Mutating a minibinder against ribosomal protein S20

The target is 30S ribosomal protein S20 from Chlamydomonadales.

Target sequence: MAADEKAKKKMPSPVKRAELSEERRVYNKSHKSACATRVKKVIKAAEGMMAALPKSEEEVKSLEKLISEAYTEIDKAVSKGILHENTAARKKARCARWKRTVLMAAGLYKPAESSLDAARAAKLSKAATA

Starting binder: GLLEVQALLDRLEDAIDEFNDAMDEIRAAEEQEESREEYEENTEVMARRIRAGVEEILALAPDESGEEARAIEAELEANQ

In silico complex, binder last:
Amino acid sequence: MAADEKAKKKMPSPVKRAELSEERRVYNKSHKSACATRVKKVIKAAEGMMAALPKSEEEVKSLEKLISEAYTEIDKAVSKGILHENTAARKKARCARWKRTVLMAAGLYKPAESSLDAARAAKLSKAATA
Amino acid sequence: GLLEVQALLDRLEDAIDEFNDAMDEIRAAEEQEESREEYEENTEVMARRIRAGVEEILALAPDESGEEARAIEAELEANQ
Repeated sequence: MAADEKAKKKMPSPVKRAELSEERRVYNKSHKSACATRVKKVIKAAEGMMAALPKSEEEVKSLEKLISEAYTEIDKAVSKGILHENTAARKKARCARWKRTVLMAAGLYKPAESSLDAARAAKLSKAATA
Repeated sequence: GLLEVQALLDRLEDAIDEFNDAMDEIRAAEEQEESREEYEENTEVMARRIRAGVEEILALAPDESGEEARAIEAELEANQ
């Protein structure tokens, strides 16, 4: 796809293609690392809340902010073609699942009785608190 | 219980992320015509462990976590 007339210069040379490929690789790795960091922050915050359960939904606002920041980073990576959509959906679901786990343990989330979450809560877990 | 299945899913999330990173390294090595032997051996082991973890979740909590486990398996197959 080298358009020498458009580039007017030396594109594409083997050396230039190698340099561009390496710059892309570093760029992609940086964004993947940013996504991993944001997800890790969510998990660490949720783990801390499992140790000291929130008493109200107001106390989970900091976790919700971290989740929002993770979603933003993940969405940026998808928009740039760095993450596949299915990988992005999985990372978002992981964050959401951790928030749900904290809320369920704190007694702040009660799934509708006909939902899959209600079946999960009724069968496998006692409210793990209080 | 629910926390046990959550822990299994969380380990699988880490495992599929590590697998995806290893596949990226294989693709980078192919681009540079470098030896890939170490990466290929590791990804085969990773894939086997991920499949075993998916099967464990499907045996323990198919209705509760089966969709999530099957999605991980599909992601593995798509990237392998």

Every structure and change in binding described here is a computer prediction, not a lab measurement.

The first variant, D14W/D24L, changes the binder's first helix, where Asp14 forms a salt bridge with the target's Arg94 and Asp24 forms one with Lys32. In silico, the pair should sharply lower affinity. The binder no longer settles into a reliable pose. Hydrophobic side chains probably suit these positively charged partners poorly, though either mutation could be responsible.

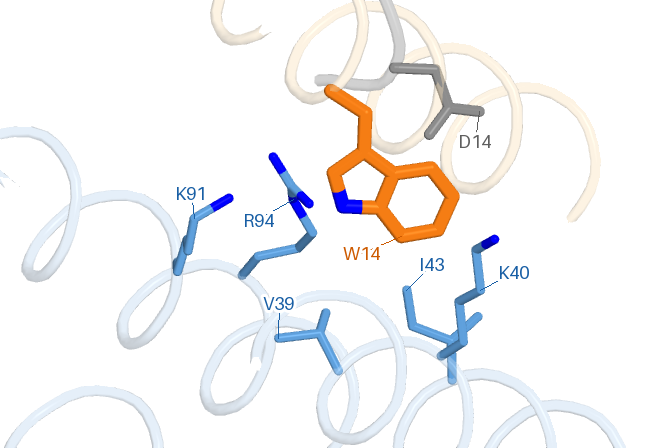
D14W near the target's Lys40, Lys91 and Arg94, with the old side chain gray, the new one orange and target residues blue. Here and below, any dashes link polar atoms that lie close in one sampled model; the text counts only contacts that most of the models share.

E13M/D14Q returns to the starting design's first helix. Glu13 lies against the target's Arg90 and Arg94 and pairs with Arg90 and Arg97, while Asp14 pairs with Arg94. In predicted binding, this is a step backward. Met13 keeps the packing and Gln14 hydrogen-bonds to Arg94, but their salt bridges are gone, suggesting that neutral contacts cannot fully replace charge here.

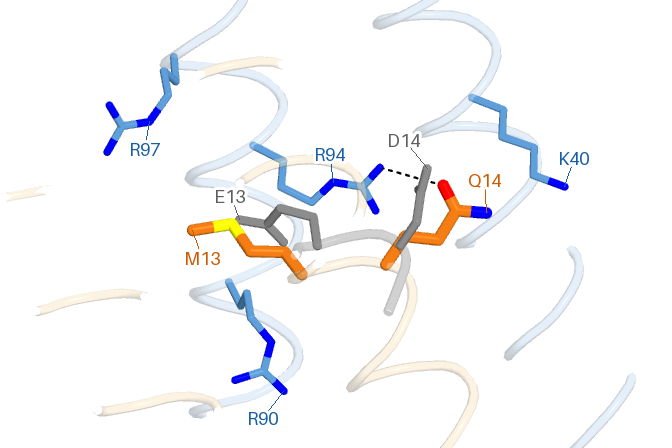
E13M/D14Q with the target's Lys40, Arg90, Arg94 and Arg97.

Further along that helix, D17F/E31W replaces Asp17, which pairs with the target's Arg90 and Lys91, and Glu31, which hydrogen-bonds to Ser21. The modelled hold becomes much looser, and no convincing pose emerges. Lost charge or added aromatic bulk could explain it.

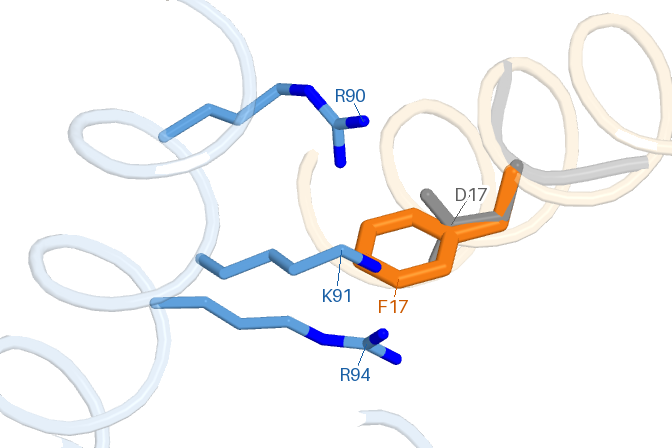
D17F by the target's Arg90, Lys91 and Arg94, with the variant laid onto the earlier design's pose.

G1W puts tryptophan at the binder's N-terminus, where Gly1 has no lasting contact with the target. It should lower affinity. Trp1 rests on the target's Ala127, while the binder's Glu64 loses a backbone hydrogen bond to Arg120. The ring may disturb this end of the interface more than it adds.

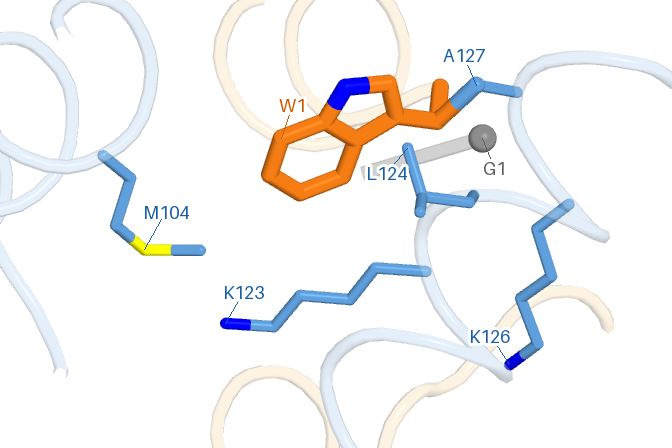
G1W with the target's Met104, Leu124 and Ala127.

E31A removes the first-helix side chain that hydrogen-bonds to the target's Ser21. For predicted binding, it is neither a gain nor a loss, and it is not kept. Ala31 makes no steady contact, so that hydrogen bond appears dispensable.

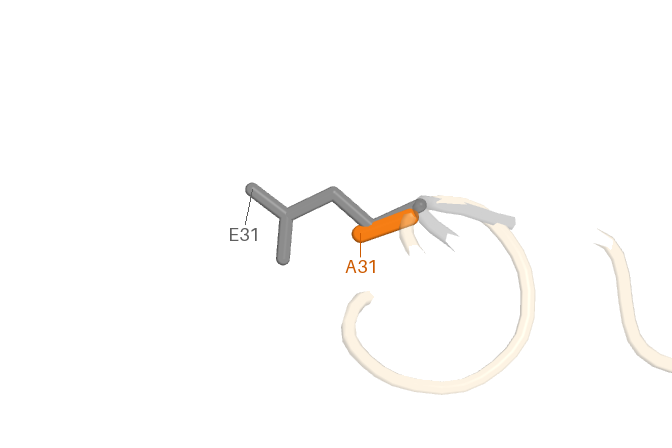
E31A, with the old binder laid onto the new pose and no target residue close enough to draw.

G1Y gives the free N-terminal glycine a different aromatic ring. The computed grip is looser. Tyr1 finds no steady partner, the binder's Leu2 leaves the target's Leu124, and Glu64 trades its backbone bond to Arg120 for a salt bridge with Arg100. A bulky first residue seems to unsettle its surroundings.

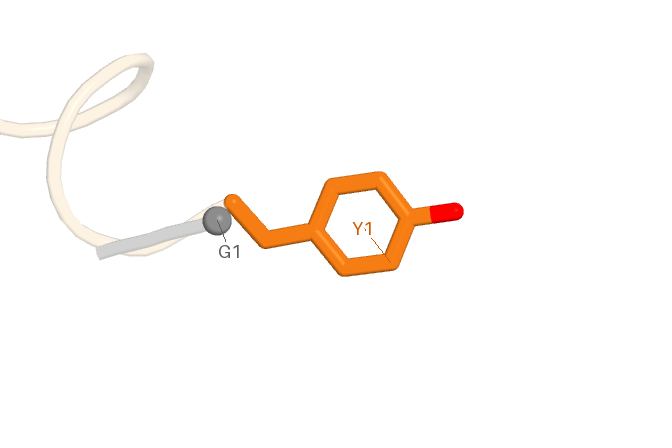
G1Y, with the old binder laid onto the new pose and no target residue within drawing range.

D17S swaps the first-helix aspartate that bridges to the target's Arg90 and Lys91 for a small, neutral residue. It is expected to lower affinity drastically. No dependable pose remains. Since serine adds no bulk, the missing carboxylate is the likely cause, and it could account for the D17F/E31W result too.

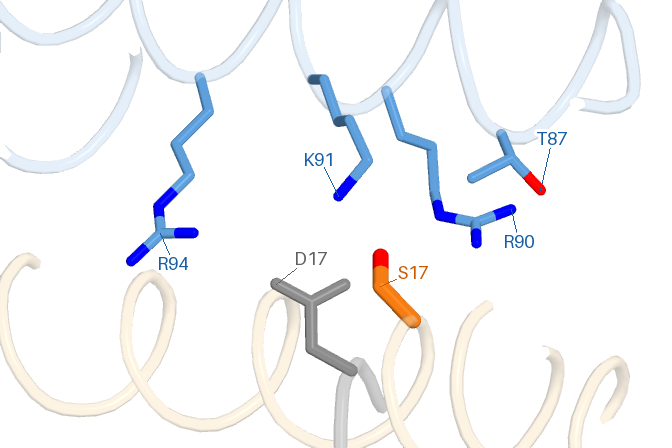
D17S with the target's Thr87, Arg90, Lys91 and Arg94.

G1P replaces the binder's flexible, noncontacting Gly1 with rigid proline. Predicted binding is level with the starting design, which stays. Pro1 also remains clear of the target. Glu64 again loses its backbone bond to the target's Arg120, though it gains a salt bridge there, so that loss need not be costly.

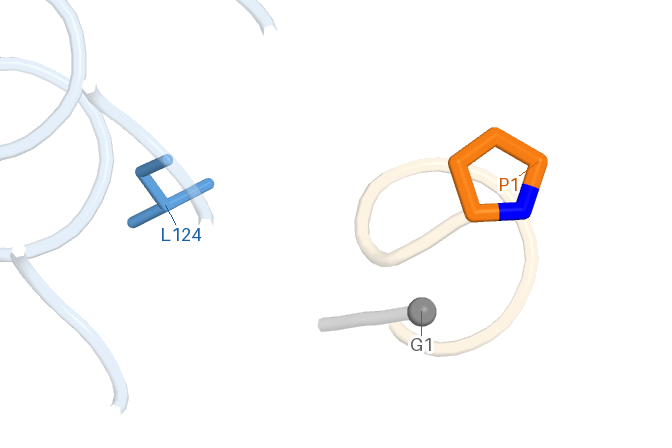
G1P near the target's Leu124.

G1S/E67D changes the N-terminus and a third-helix residue, neither in steady contact with the target. The modelled hold stays about as it was, and the pair is set aside. The new residues make no contacts either, as one might expect of modest changes outside the interface.

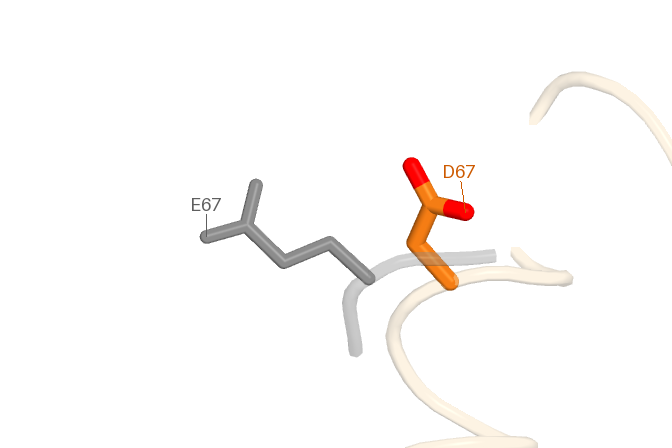
E67D, with no target residue near enough to show.

Q6M sits early in the first helix, where Gln6 touches and hydrogen-bonds to the target's Thr101. In silico, it should raise affinity, and it becomes the best design so far. Met6 nestles against the target's Arg97, Trp98 and Thr101, and the binder's Leu3 now reaches Trp98 too. A flexible, nonpolar side chain probably covers the indole ring and the arginine's hydrocarbon stem better than an amide does.

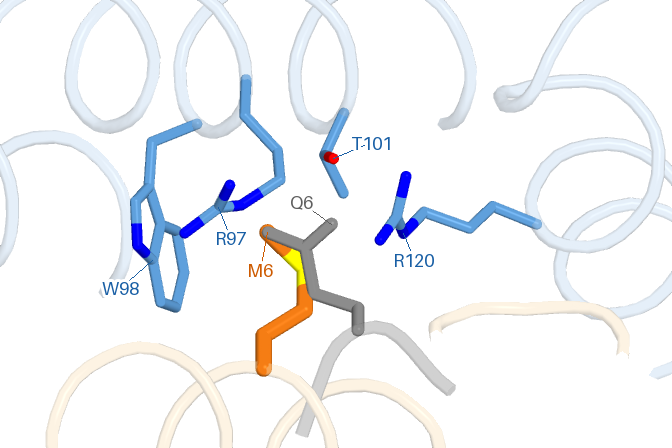
Q6M with the target's Arg97, Trp98, Thr101 and Arg120.

With Met6 in place, D63G alters a loop residue that only grazes the target's Ala119. In predicted binding, it falls behind the best design so far. Gly63 has no steady contact, and the binder's Leu2 leaves the target's Arg120 while Leu3 leaves Met50 and Trp98. A floppier loop might position the helices less well.

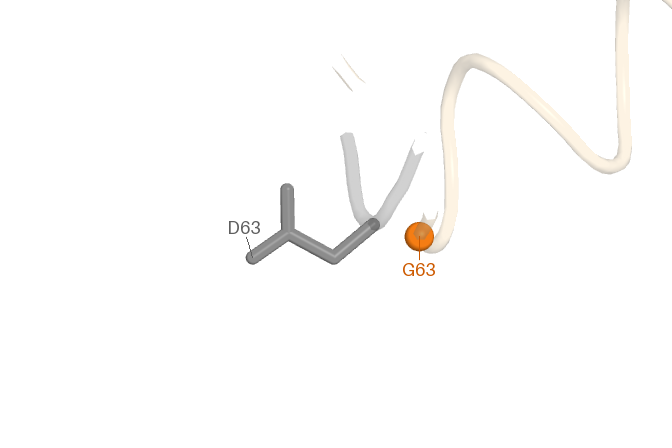
D63G, with the old binder laid onto the new pose and no target residue close enough to draw.

E25D shortens a first-helix glutamate that brushes the target's Arg25. The computed hold loosens, even though Asp25 forms salt bridges with Arg25 and Lys29. Elsewhere, the binder's Leu3 comes off the target's Trp98. Aspartate is less favorable in helices than glutamate, which may outweigh the new pairings.

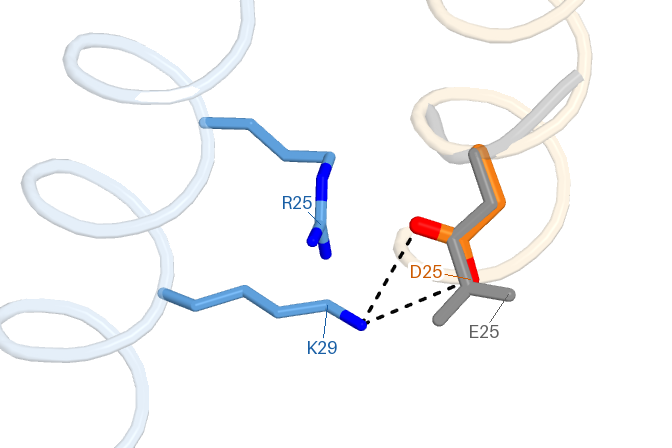
E25D by the target's Arg25 and Lys29, with the old binder laid onto the new pose.

E25D/R49D combines that shortening beside the target's Arg25 with a charge reversal at the binder's Arg49, a second-helix residue off the interface. Affinity should drop relative to the Q6M design. Neither aspartate holds a target contact, and Leu3 loses the target's Met50 and Trp98. Extra negative charge evidently does not help just anywhere.

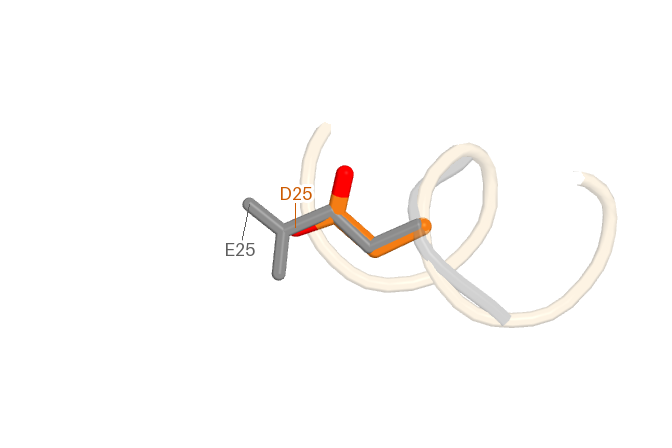
E25D, with the old binder laid onto the new pose and no target residue nearby to show.

E68R reverses the charge of the third helix's Glu68, which pairs with the target's Arg97 and Arg120. For predicted binding, this is a setback. Arg68 only skims the target's Arg90, Ala93 and Arg97, and a positive side chain is probably repelled among these arginines.

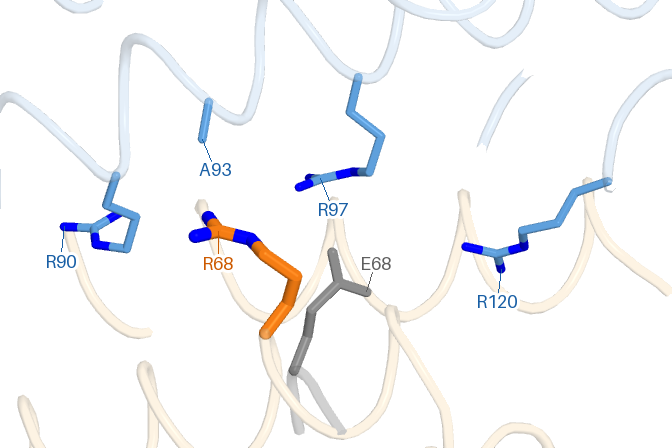
E68R with the target's Arg90, Ala93, Arg97 and Arg120.

G66V adds a branched side chain in the third helix, where Gly66 has no steady target contact. The modelled grip weakens. Val66 makes no contact either, but the pose shifts and the binder's Leu3 leaves the target's Met50 and Trp98. The effect is presumably indirect, perhaps through the binder's own packing.

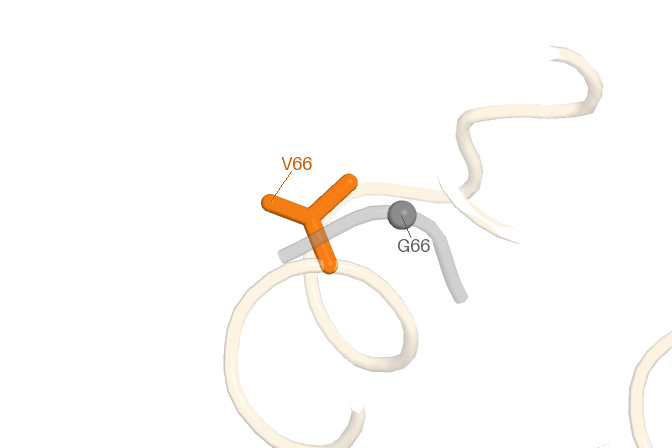
G66V, with no target residue within drawing range.

I26L/E68A changes the first helix's Ile26, which is off the interface, and trims away Glu68's salt bridges to the target's Arg97 and Arg120. The pair should raise affinity, making Q6M/I26L/E68A the best design so far. Leu26 stays away from the target and Ala68 just grazes Arg97, while the binder's Glu13 regains its salt bridge with Arg90 and its packing on Arg94. Leucine and alanine both favor helices, which may help, but neither can be credited alone. Position 68 apparently does not need an acid.

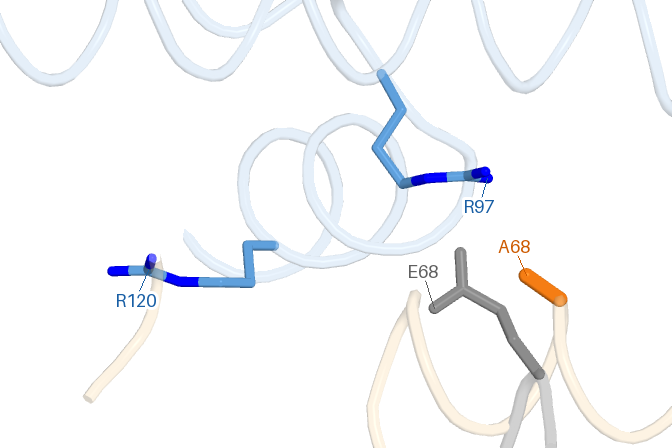
E68A with the target's Arg97 and Arg120.

On this new background, D10M/D24Y replaces acids in the first helix. Asp10 pairs with the target's Arg94 and touches and hydrogen-bonds to Trp98, although it sits near the like-charged Glu47. Asp24 pairs with Lys32. Predicted binding takes a large step backward. The binder adopts a different pose, with Met10 on the target's Arg97, Trp98 and Thr101 and Tyr24 on His84. The lost polar contacts may have kept the helix in register.

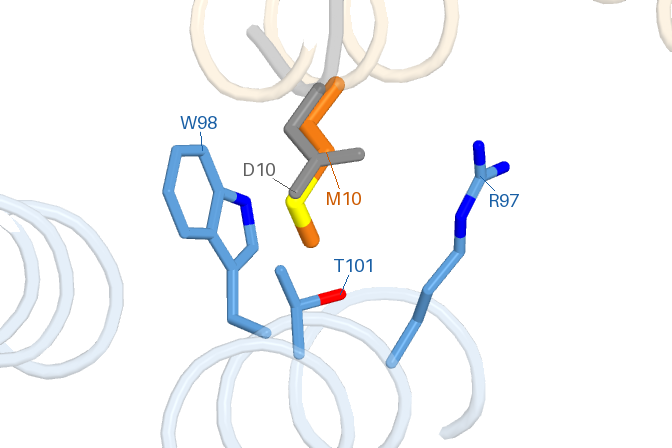
D10M by the target's Arg97, Trp98 and Thr101, with the old binder laid onto the new pose.

D14Y replaces the first helix's Asp14, which now forms salt bridges with the target's Lys40 and Arg94. The computed hold is far looser, with no trustworthy pose. Together with the tryptophan and glutamine variants, this suggests that the site favors a compact acid.

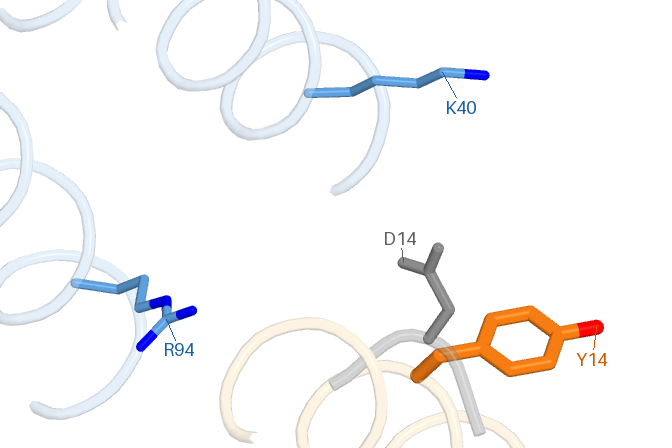
D14Y with the target's Lys40 and Arg94.

E25D/G66S changes the first and third helices at positions with no steady target contact in the best design so far. It should greatly lower affinity. The binder takes a different pose in which Asp25 pairs with the target's Lys32 and Ser66 has no partner. The contacts do not explain so large a drop.

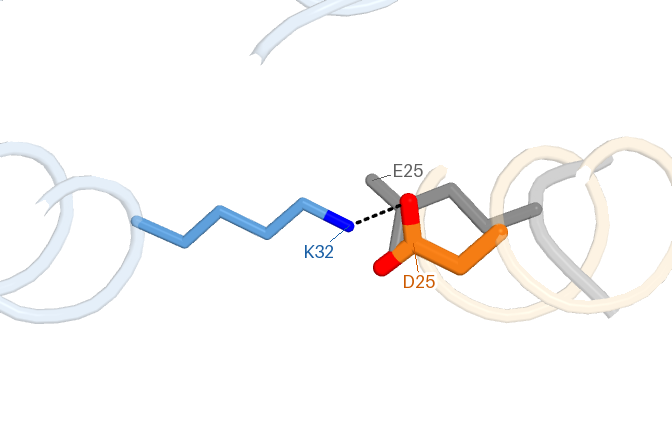
E25D by the target's Lys32, with the old binder laid onto the new pose.

The best design overall is Q6M/I26L/E68A, predicted to bind far better than the start, with a confidently modelled interface.

Final binder: GLLEVMALLDRLEDAIDEFNDAMDELRAAEEQEESREEYEENTEVMARRIRAGVEEILALAPDESGEAARAIEAELEANQ

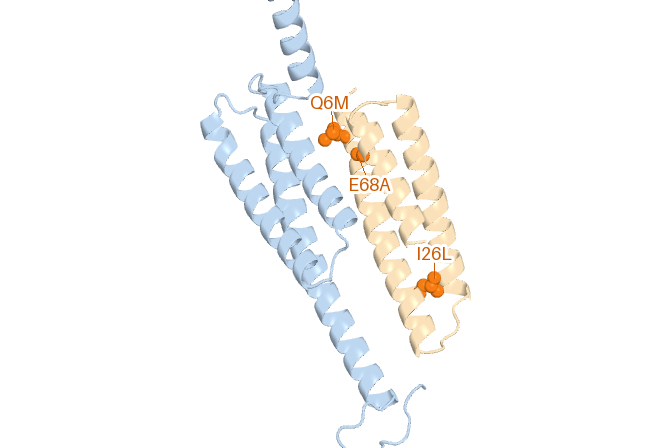
The final complex, with the target pale blue, the binder pale orange and side chains that differ from the start as orange spheres.

Against this target, the predictions favor a helix with an acidic stripe facing its arginines and lysines. The clearest cases are the binder's Asp17, against the target's Arg90 and Lys91, and Asp14, against Lys40 and Arg94. Asp10, Glu13 and Asp24 extend the stripe, though they were only mutated alongside other residues. The final model also pairs the binder's Asp21 with the target's Lys29 and Lys32, Glu64 with Arg100, and Glu75 with Arg90, none of them tested by mutation.

Near the start of that helix, the predictions favor nonpolar packing, with the binder's Met6 on the target's Arg97 and Trp98, accompanied by Leu9 on Arg97 and Leu3 on Met50. Binder position 31 tolerates alanine, and alanine at 68 does well together with Leu26. The models argue against neutral or bulky replacements in the acidic stripe, aromatic rings at position 1 and arginine at 68. They also favor leaving Glu25, Asp63 and Gly66 alone, even though these residues scarcely meet the target.